# Shaping a nanobody interface on Peptidase M23B

The nanobody covers a mixed surface of Peptidase M23B from the Parcubacteria group: a patch rich in phenylalanine, neighbouring strands with an exposed glutamate, and a short helical stretch bearing positive charges. All structures and outcomes described here come from computed predictions of the interface, not from binding measurements.

Target sequence: MRKIGPFLTAISPHSHKGPFRWAIDFLVPDGTIVLAAENGKVIELKENSNKWGASPKFRDLLNFVTVQHKDGEYSQYCHLSKLSVSNAGLRIGSLVKKGQTIATVGKTGWTDRDHLHFIVFRGDADPKNSFGFKSLRVKFE

Starting nanobody: QVQLVESGGGLVQPGRSLRLSCAASGYISSVDAMAWYRQAPGKQRELVASIISEIITNYADSVKGRFTISRDNGKNTVYLQMNSLKPEDTAVYYCNVNGDDYWGQGTQVTVSS

Predicted structure:
Amino acid sequence: MRKIGPFLTAISPHSHKGPFRWAIDFLVPDGTIVLAAENGKVIELKENSNKWGASPKFRDLLNFVTVQHKDGEYSQYCHLSKLSVSNAGLRIGSLVKKGQTIATVGKTGWTDRDHLHFIVFRGDADPKNSFGFKSLRVKFE
Amino acid sequence: QVQLVESGGGLVQPGRSLRLSCAASGYISSVDAMAWYRQAPGKQRELVASIISEIITNYADSVKGRFTISRDNGKNTVYLQMNSLKPEDTAVYYCNVNGDDYWGQGTQVTVSS
Repeated sequence: MRKIGPFLTAISPHSHKGPFRWAIDFLVPDGTIVLAAENGKVIELKENSNKWGASPKFRDLLNFVTVQHKDGEYSQYCHLSKLSVSNAGLRIGSLVKKGQTIATVGKTGWTDRDHLHFIVFRGDADPKNSFGFKSLRVKFE
Repeated sequence: QVQLVESGGGLVQPGRSLRLSCAASGYISSVDAMAWYRQAPGKQRELVASIISEIITNYADSVKGRFTISRDNGKNTVYLQMNSLKPEDTAVYYCNVNGDDYWGQGTQVTVSS
């Protein structure tokens, strides 16, 4: 596990629900370096937005990167600065190592504060678990 | 608040195919999860397939290899391609976003010999 440091964290009742209940908001300044939580492959990114707002209409203006890990797990890093994944030398298909710089924090999408929204999830086909994916509880030092 | 409209259901013979569509309105992003559920008479609603973004998919065991979920993030539309349909696939099919309590009318799929 990559140490993330002594960051303040928060839970958002509006977005940390159902399959996303174990998402973590790290309350860190814009410009904070984002490191890959585990070895993996970049499978998706959106990084061209520089727009944000405290309204749902900004929801699809979010920059993010998704990393695929072994054993069917994924990590996702949201509210990234414009082009920060490309500036770290990465694109879809890139392999990353635990602790490697992958982006920087920036206000994009539906947000009203400096933070990194982080989630680890995997597939879950149990009909009682409802949504086909579940977030994983993650421990940090 | 998201509104959901399912379409594409119908009556088909076993072994045939159908393609379902769900148009979602409102503010949806590519990191939101979308899913298809189904409910047969007298049974609980069950997950059929789900997708995050365009590429991260999950399927119920009973439909793996026969059904394909896909999504067009530019149009907020999710699809379910149902191949090799069986009578046990008969149900009302619903789409959903993030497991919210908002459900549409659904679309009926009937597979009969």

Numbering runs sequentially along each chain and follows no antibody scheme. Target residues are identified as such, and all others belong to the binder. Each step modifies the current lead, initially the starting nanobody, and is compared with it.

## Step 1: Asp32Phe and Ile56Thr

Asp32 in CDR1 forms a salt bridge with target Arg59, while Ile56 in CDR2 lies against target Ile43, Tyr74, Phe121 and Phe133. With both replaced, the modelled interface deteriorates sharply, and the changes are dropped. No reliable bound arrangement emerges. Losing the charge pair or making a hydrophobic contact more polar could each be responsible.

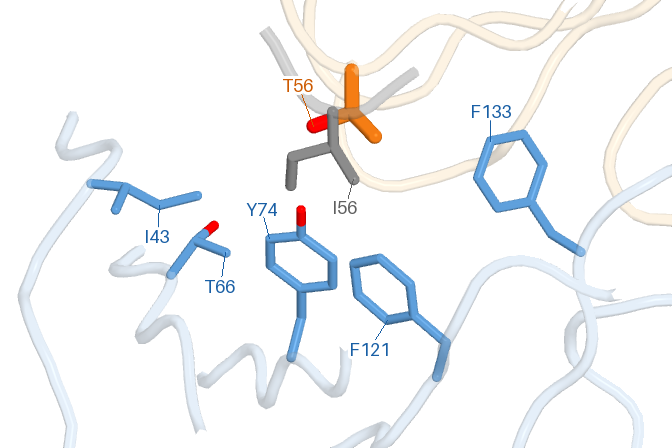
Ile56Thr near target Ile43, Tyr74, Phe121 and Phe133, with the old side chain gray, the new one orange and target residues blue. Dashes in these pictures mark polar contacts in a single prediction; the text follows the consensus of the predictions, so the two can differ.

## Step 2: Ile52Arg, Ile56Leu and Asn98Asp

Ile52 in CDR2 shares target Phe121 and Phe133 with Ile56, and Asn98 in CDR3 touches target Phe20. The variant ranks lower and is set aside. Its placement is uncertain, but the new charges may be poorly solvated among these aromatic rings.

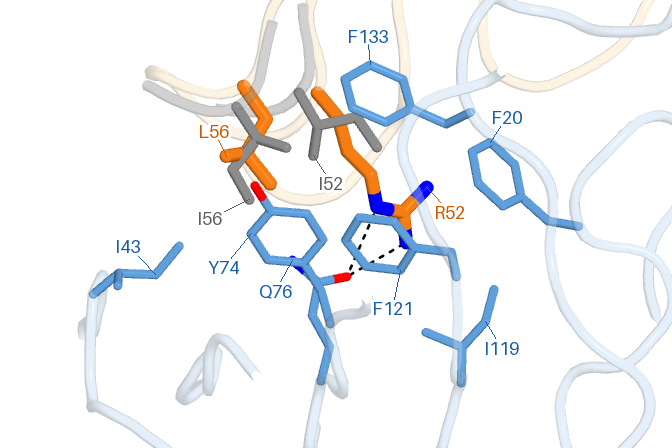
Ile56Leu and Ile52Arg with target Phe20, Tyr74, Phe121 and Phe133.

## Step 3: Tyr27Ser, Ile28Ser and Asn98Leu

In CDR1, Tyr27 rests on target Pro56, Lys57 and Arg59, and Ile28 grazes target Arg59 and Asp60. Asn98 meets target Phe20. The combination is predicted to be severely damaging, so the current lead stands. Without a dependable model of the complex, the loss cannot be traced to either loop.

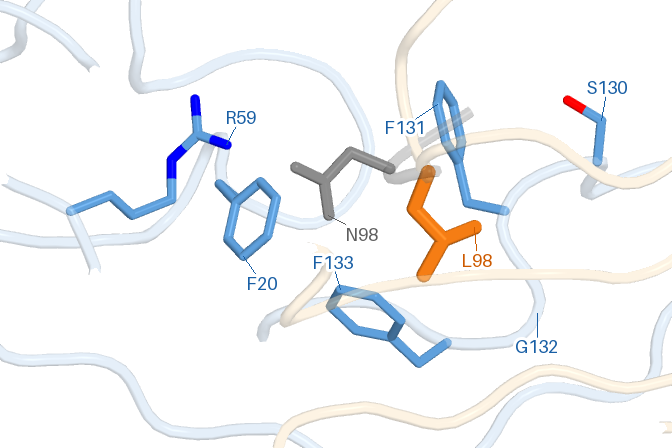
Asn98Leu beside target Phe20, Arg59 and Phe131.

## Step 4: Tyr27Val and Ser53Leu

Valine replaces the ring lying along the target helix, and leucine replaces Ser53 in CDR2, which hydrogen-bonds to target Glu44. The result is a poorer predicted binder and is not kept. Its contacts cannot be assigned confidently, although the missing serine hydroxyl is a plausible cost.

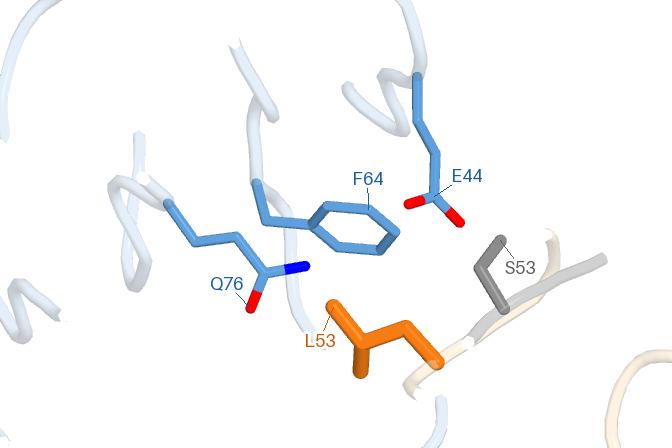
Ser53Leu with target Glu44, Phe64 and Gln76.

## Step 5: Ile28Tyr and Ile55Leu

Ile28 only brushes target Arg59 and Asp60, whereas Ile55 in CDR2 sits against target Ile43. The changes are predicted to be tolerated without clear benefit, and the current lead is retained. Tyr28 remains marginal and Leu55 touches target Ile43 lightly, suggesting that both side chains are peripheral.

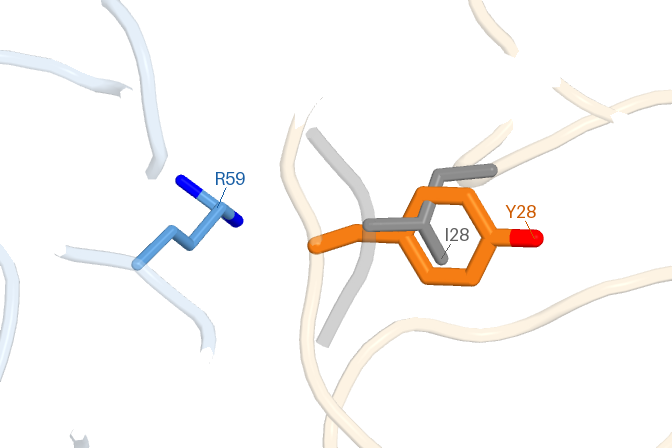
Ile28Tyr near target Arg59.

## Step 6: Asp32Gln and Ser53Asp

These changes alter the partner of target Arg59, Asp32, and the partner of target Glu44, Ser53. The design ranks far lower and is discarded. No trustworthy pose is obtained. Glutamine cannot preserve the salt bridge, and aspartate may repel the target glutamate, so either could contribute.

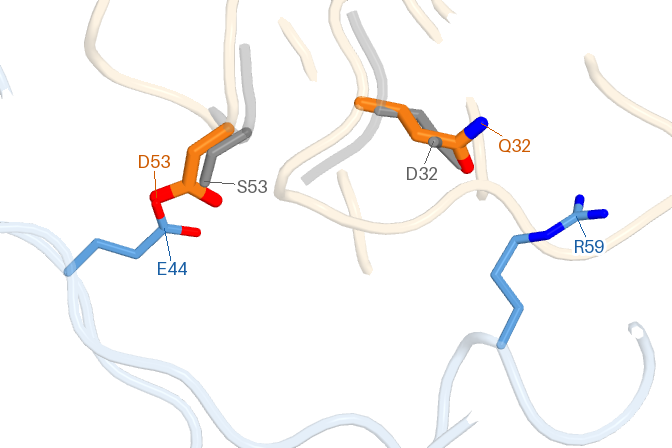
Ser53Asp and Asp32Gln with target Glu44 and Arg59.

## Step 7: Tyr27Arg and Ile52Met

Tyr27 covers the target helix, and Ile52 contacts target Phe121 and Phe133. The ranking is essentially unchanged, and neither change is adopted. Arg27 lies against target Lys57 and forms a salt bridge with target Asp60. Met52 keeps the earlier contacts and reaches target Phe20, while Ile55 and the Glu54 backbone engage target Glu44. These gains may simply offset lost packing on target Pro56 and Arg59.

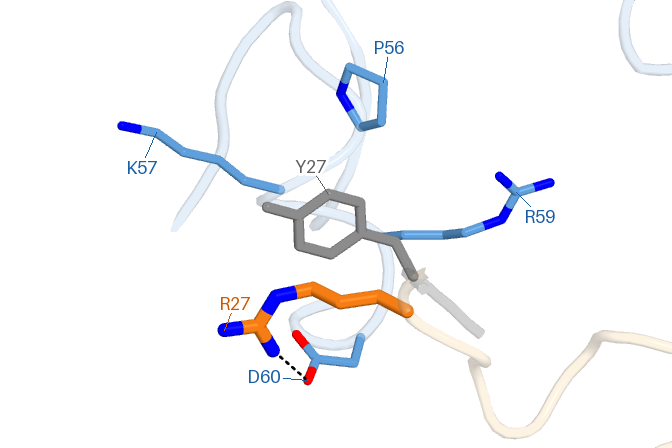
Tyr27Arg alongside target Pro56, Lys57, Arg59 and Asp60.

## Step 8: Asn58Val, Asn96Gly and Asn98Tyr

Asn58 in CDR2 hydrogen-bonds to the backbone of target Asp124 and Gly132 and touches target Phe133. In CDR3, Asn96 has no persistent partner and Asn98 contacts target Phe20. The modelled interface improves, and this variant becomes the current lead.

Val58 fits against target Gly123, Ala125, Gly132 and Phe133, and Tyr98 both packs against and hydrogen-bonds to target Arg59. Ser30 gains a hydrogen bond to target Glu44, while Leu47 leaves target Phe131. The new packing may outweigh the lost backbone bonds, though no single change can be credited.

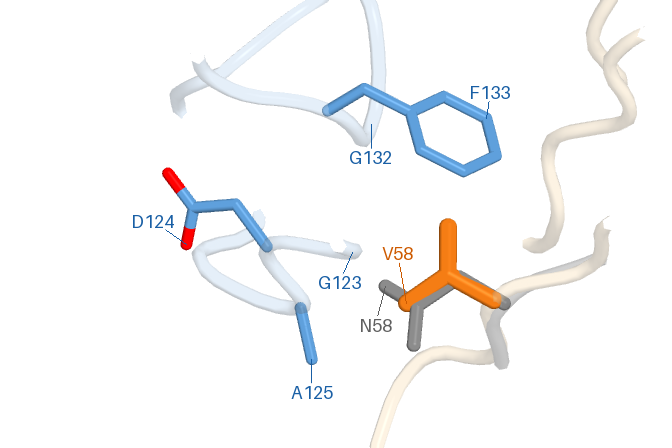
Asn58Val among target Gly123, Asp124, Ala125, Gly132 and Phe133.

## Step 9: Ile28Asn and Val58Thr

Ile28 now skims target Asp60, and Val58 occupies the site around target Ala125 and Phe133. Making both polar yields a much poorer predicted binder, which is rejected. The complex is not modelled with confidence. Threonine resembles valine in shape, so its hydroxyl may land where a methyl group packed, without recovering asparagine's hydrogen bonds.

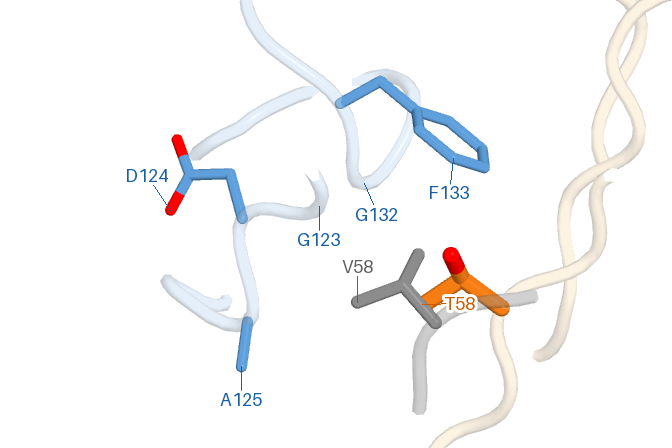
Val58Thr with target Gly123, Ala125 and Phe133.

## Step 10: Tyr27Met and Asp100Asn

Tyr27 contacts target Pro56 and Lys57, and Asp100 in CDR3 touches target Ser130. This pair is predicted to be damaging and is not carried forward. Met27 retains only target Lys57, Asn100 disengages, and Ser30 loses its bond to target Glu44. New packing by Ala35 and Leu47 on target Phe131 apparently fails to compensate.

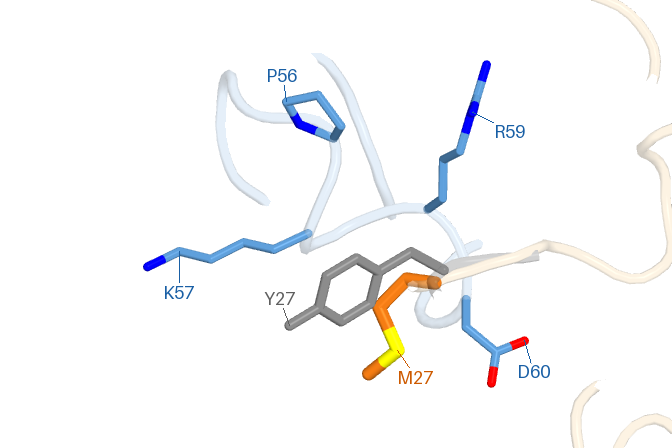
Tyr27Met beside target Pro56, Lys57, Arg59 and Asp60.

## Step 11: Ser53Phe and Val58Thr

Ser53 sits against target Glu44 and hydrogen-bonds to it, while Val58 meets the surface around target Ala125 and Gly132. A large deterioration of the modelled interface follows, leaving the current lead in place. The binding geometry is unresolved, but phenylalanine may crowd a small polar site. Val58Thr again accompanies a steep loss, although it is not tested alone.

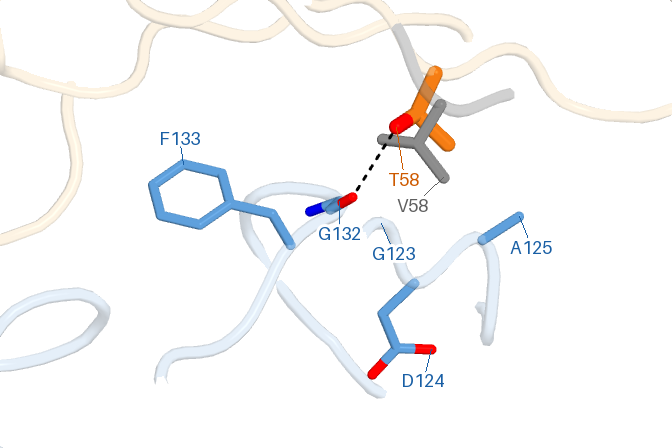
Val58Thr near target Asp124, Ala125, Gly132 and Phe133.

## Step 12: Ala33Ile and Glu54Trp

Ala33 in CDR1 scarcely reaches target Phe131 and Phe133, and Glu54 in CDR2 makes no lasting contact. With these larger side chains the design ranks higher and becomes the current lead.

Ile33 contacts target Pro19, Phe20, Phe131 and Phe133. Trp54 spreads over target Leu45, Lys46 and Phe64, and its backbone hydrogen-bonds to target Glu44. Elsewhere, Tyr27 engages target Arg59, Ser30 switches from target Glu44 to target Asp60, and Tyr37 releases target Ser130. Covering unused nonpolar surface probably explains the gain, with each change's share unknown.

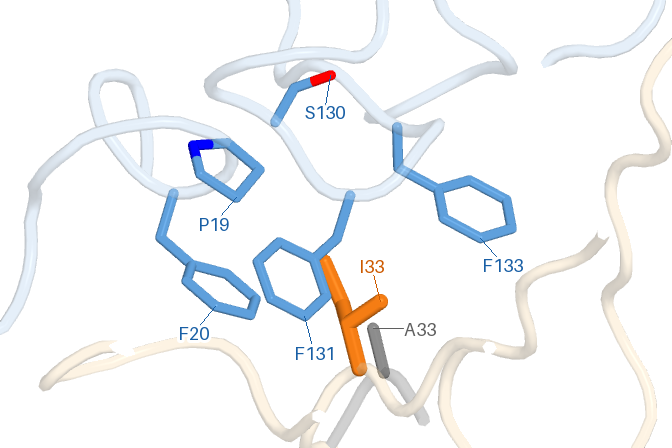
Ala33Ile with target Pro19, Phe20, Phe131 and Phe133.

## Step 13: Tyr27Phe, Val31Leu and Ile55Tyr

Tyr27 lines the target helix, with a backbone hydrogen bond to target Arg59. Val31 in CDR1 nestles among target Leu62, Phe64 and Gln76, and Ile55 contacts target Ile43 and Glu44. The variant ranks far lower and is dropped.

Phe27 shifts to target Asp60, Leu31 keeps only target Phe64, and Tyr55 bonds to the backbone of target Ile43 but loses target Glu44. Ser29 and Ser30 also shed contacts. The pattern suggests that CDR1 is displaced, perhaps because leucine fits the valine site poorly.

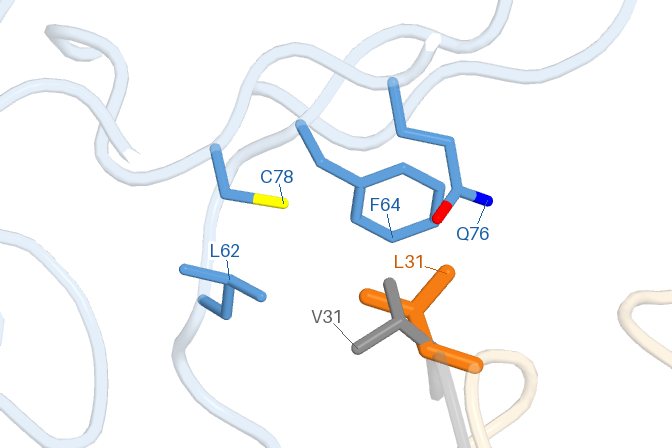
Val31Leu among target Leu62, Phe64, Gln76 and Cys78.

## Step 14: Ser53Glu and Asp101Glu

Ser53 now hydrogen-bonds to target Glu44 and Gln76 and touches target Phe64, whereas Asp101 in CDR3 has no stable contact. The changes are predicted to be strongly damaging, and the current lead stays. Glu53 bonds to target Thr66 and Gln76 but brings its negative charge close to target Glu44. Tyr27 and Ser30 lose hydrogen bonds as well. Since Glu101 remains unengaged, repulsion at position 53 is the likelier cause.

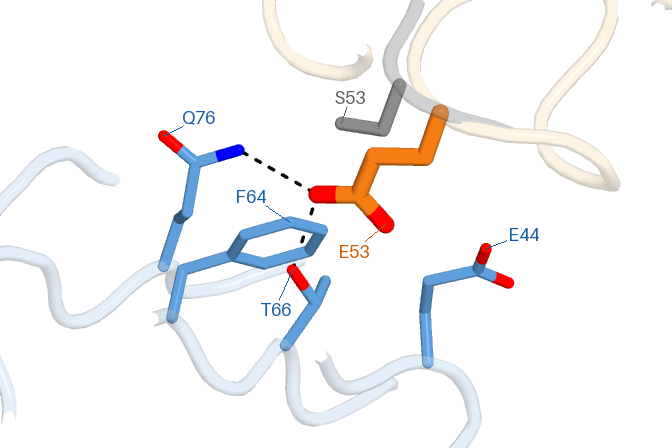
Ser53Glu with target Glu44, Phe64, Thr66 and Gln76.

## Step 15: Tyr27Asp and Ile52Tyr

Tyr27 lies on target Pro56, Lys57 and Arg59, and Ile52 now touches target Phe20, Phe121 and Phe133. Together the changes give a better predicted binder, and both are kept. Asp27 preserves the contact with target Pro56 and the backbone bond to target Arg59. Tyr52 meets the same phenylalanines, and Val58 gains packing on target Asp124 and Gly132. The contacts change too little to explain the gain fully, but a ring may suit the aromatic patch, and an acid the basic helix.

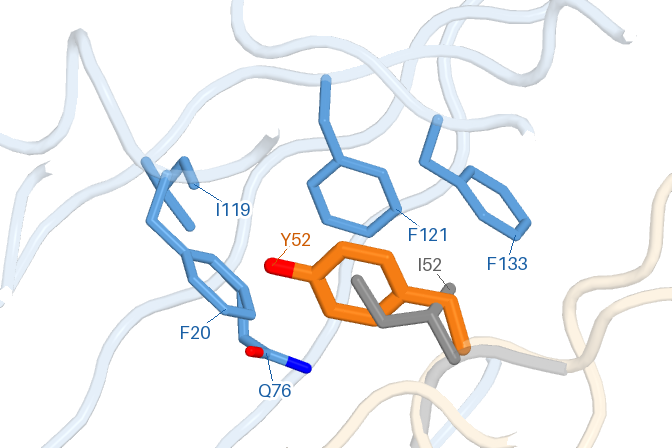
Ile52Tyr among target Phe20, Phe121 and Phe133.

## The resulting design

The best design overall comes from step 15 and ranks far higher than the starting nanobody, with a confidently modelled interface. It carries Tyr27Asp, Ala33Ile, Ile52Tyr, Glu54Trp, Asn58Val, Asn96Gly and Asn98Tyr.

Final nanobody: QVQLVESGGGLVQPGRSLRLSCAASGDISSVDIMAWYRQAPGKQRELVASIYSWIITVYADSVKGRFTISRDNGKNTVYLQMNSLKPEDTAVYYCGVYGDDYWGQGTQVTVSS

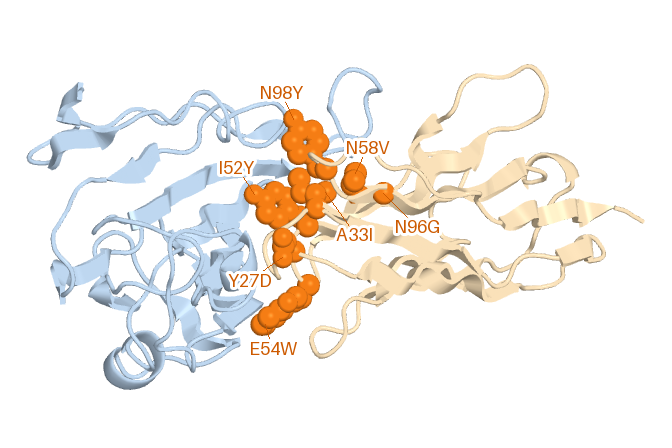
The final complex, with the target pale blue, the binder pale orange and side chains that differ from the start as orange spheres.

## What the target wants from a binder

The predictions favor broad hydrophobic and aromatic coverage of target Phe20, Phe121, Phe131 and Phe133. Ile33, Tyr52, Ile56 and Val58 supply it, along with Tyr98, which lies on this patch in the final model. Trp54 extends coverage over the adjacent strands, compact Val31 fits beside target Phe64, and Tyr37 and Ser50 hydrogen-bond to the backbone of target Phe131.

The favored polar contacts are an acid at position 32, opposite target Arg59, and a small hydroxyl-bearing residue at position 53, near target Glu44 and Gln76. Position 27 need not be aromatic.

Because every change is tested alongside others, the cautions are inferences. The predictions argue against removing the Asp32 charge, placing acidic or bulky residues at position 53, enlarging Val31, putting threonine at position 56 or 58, and introducing charge into the phenylalanine patch.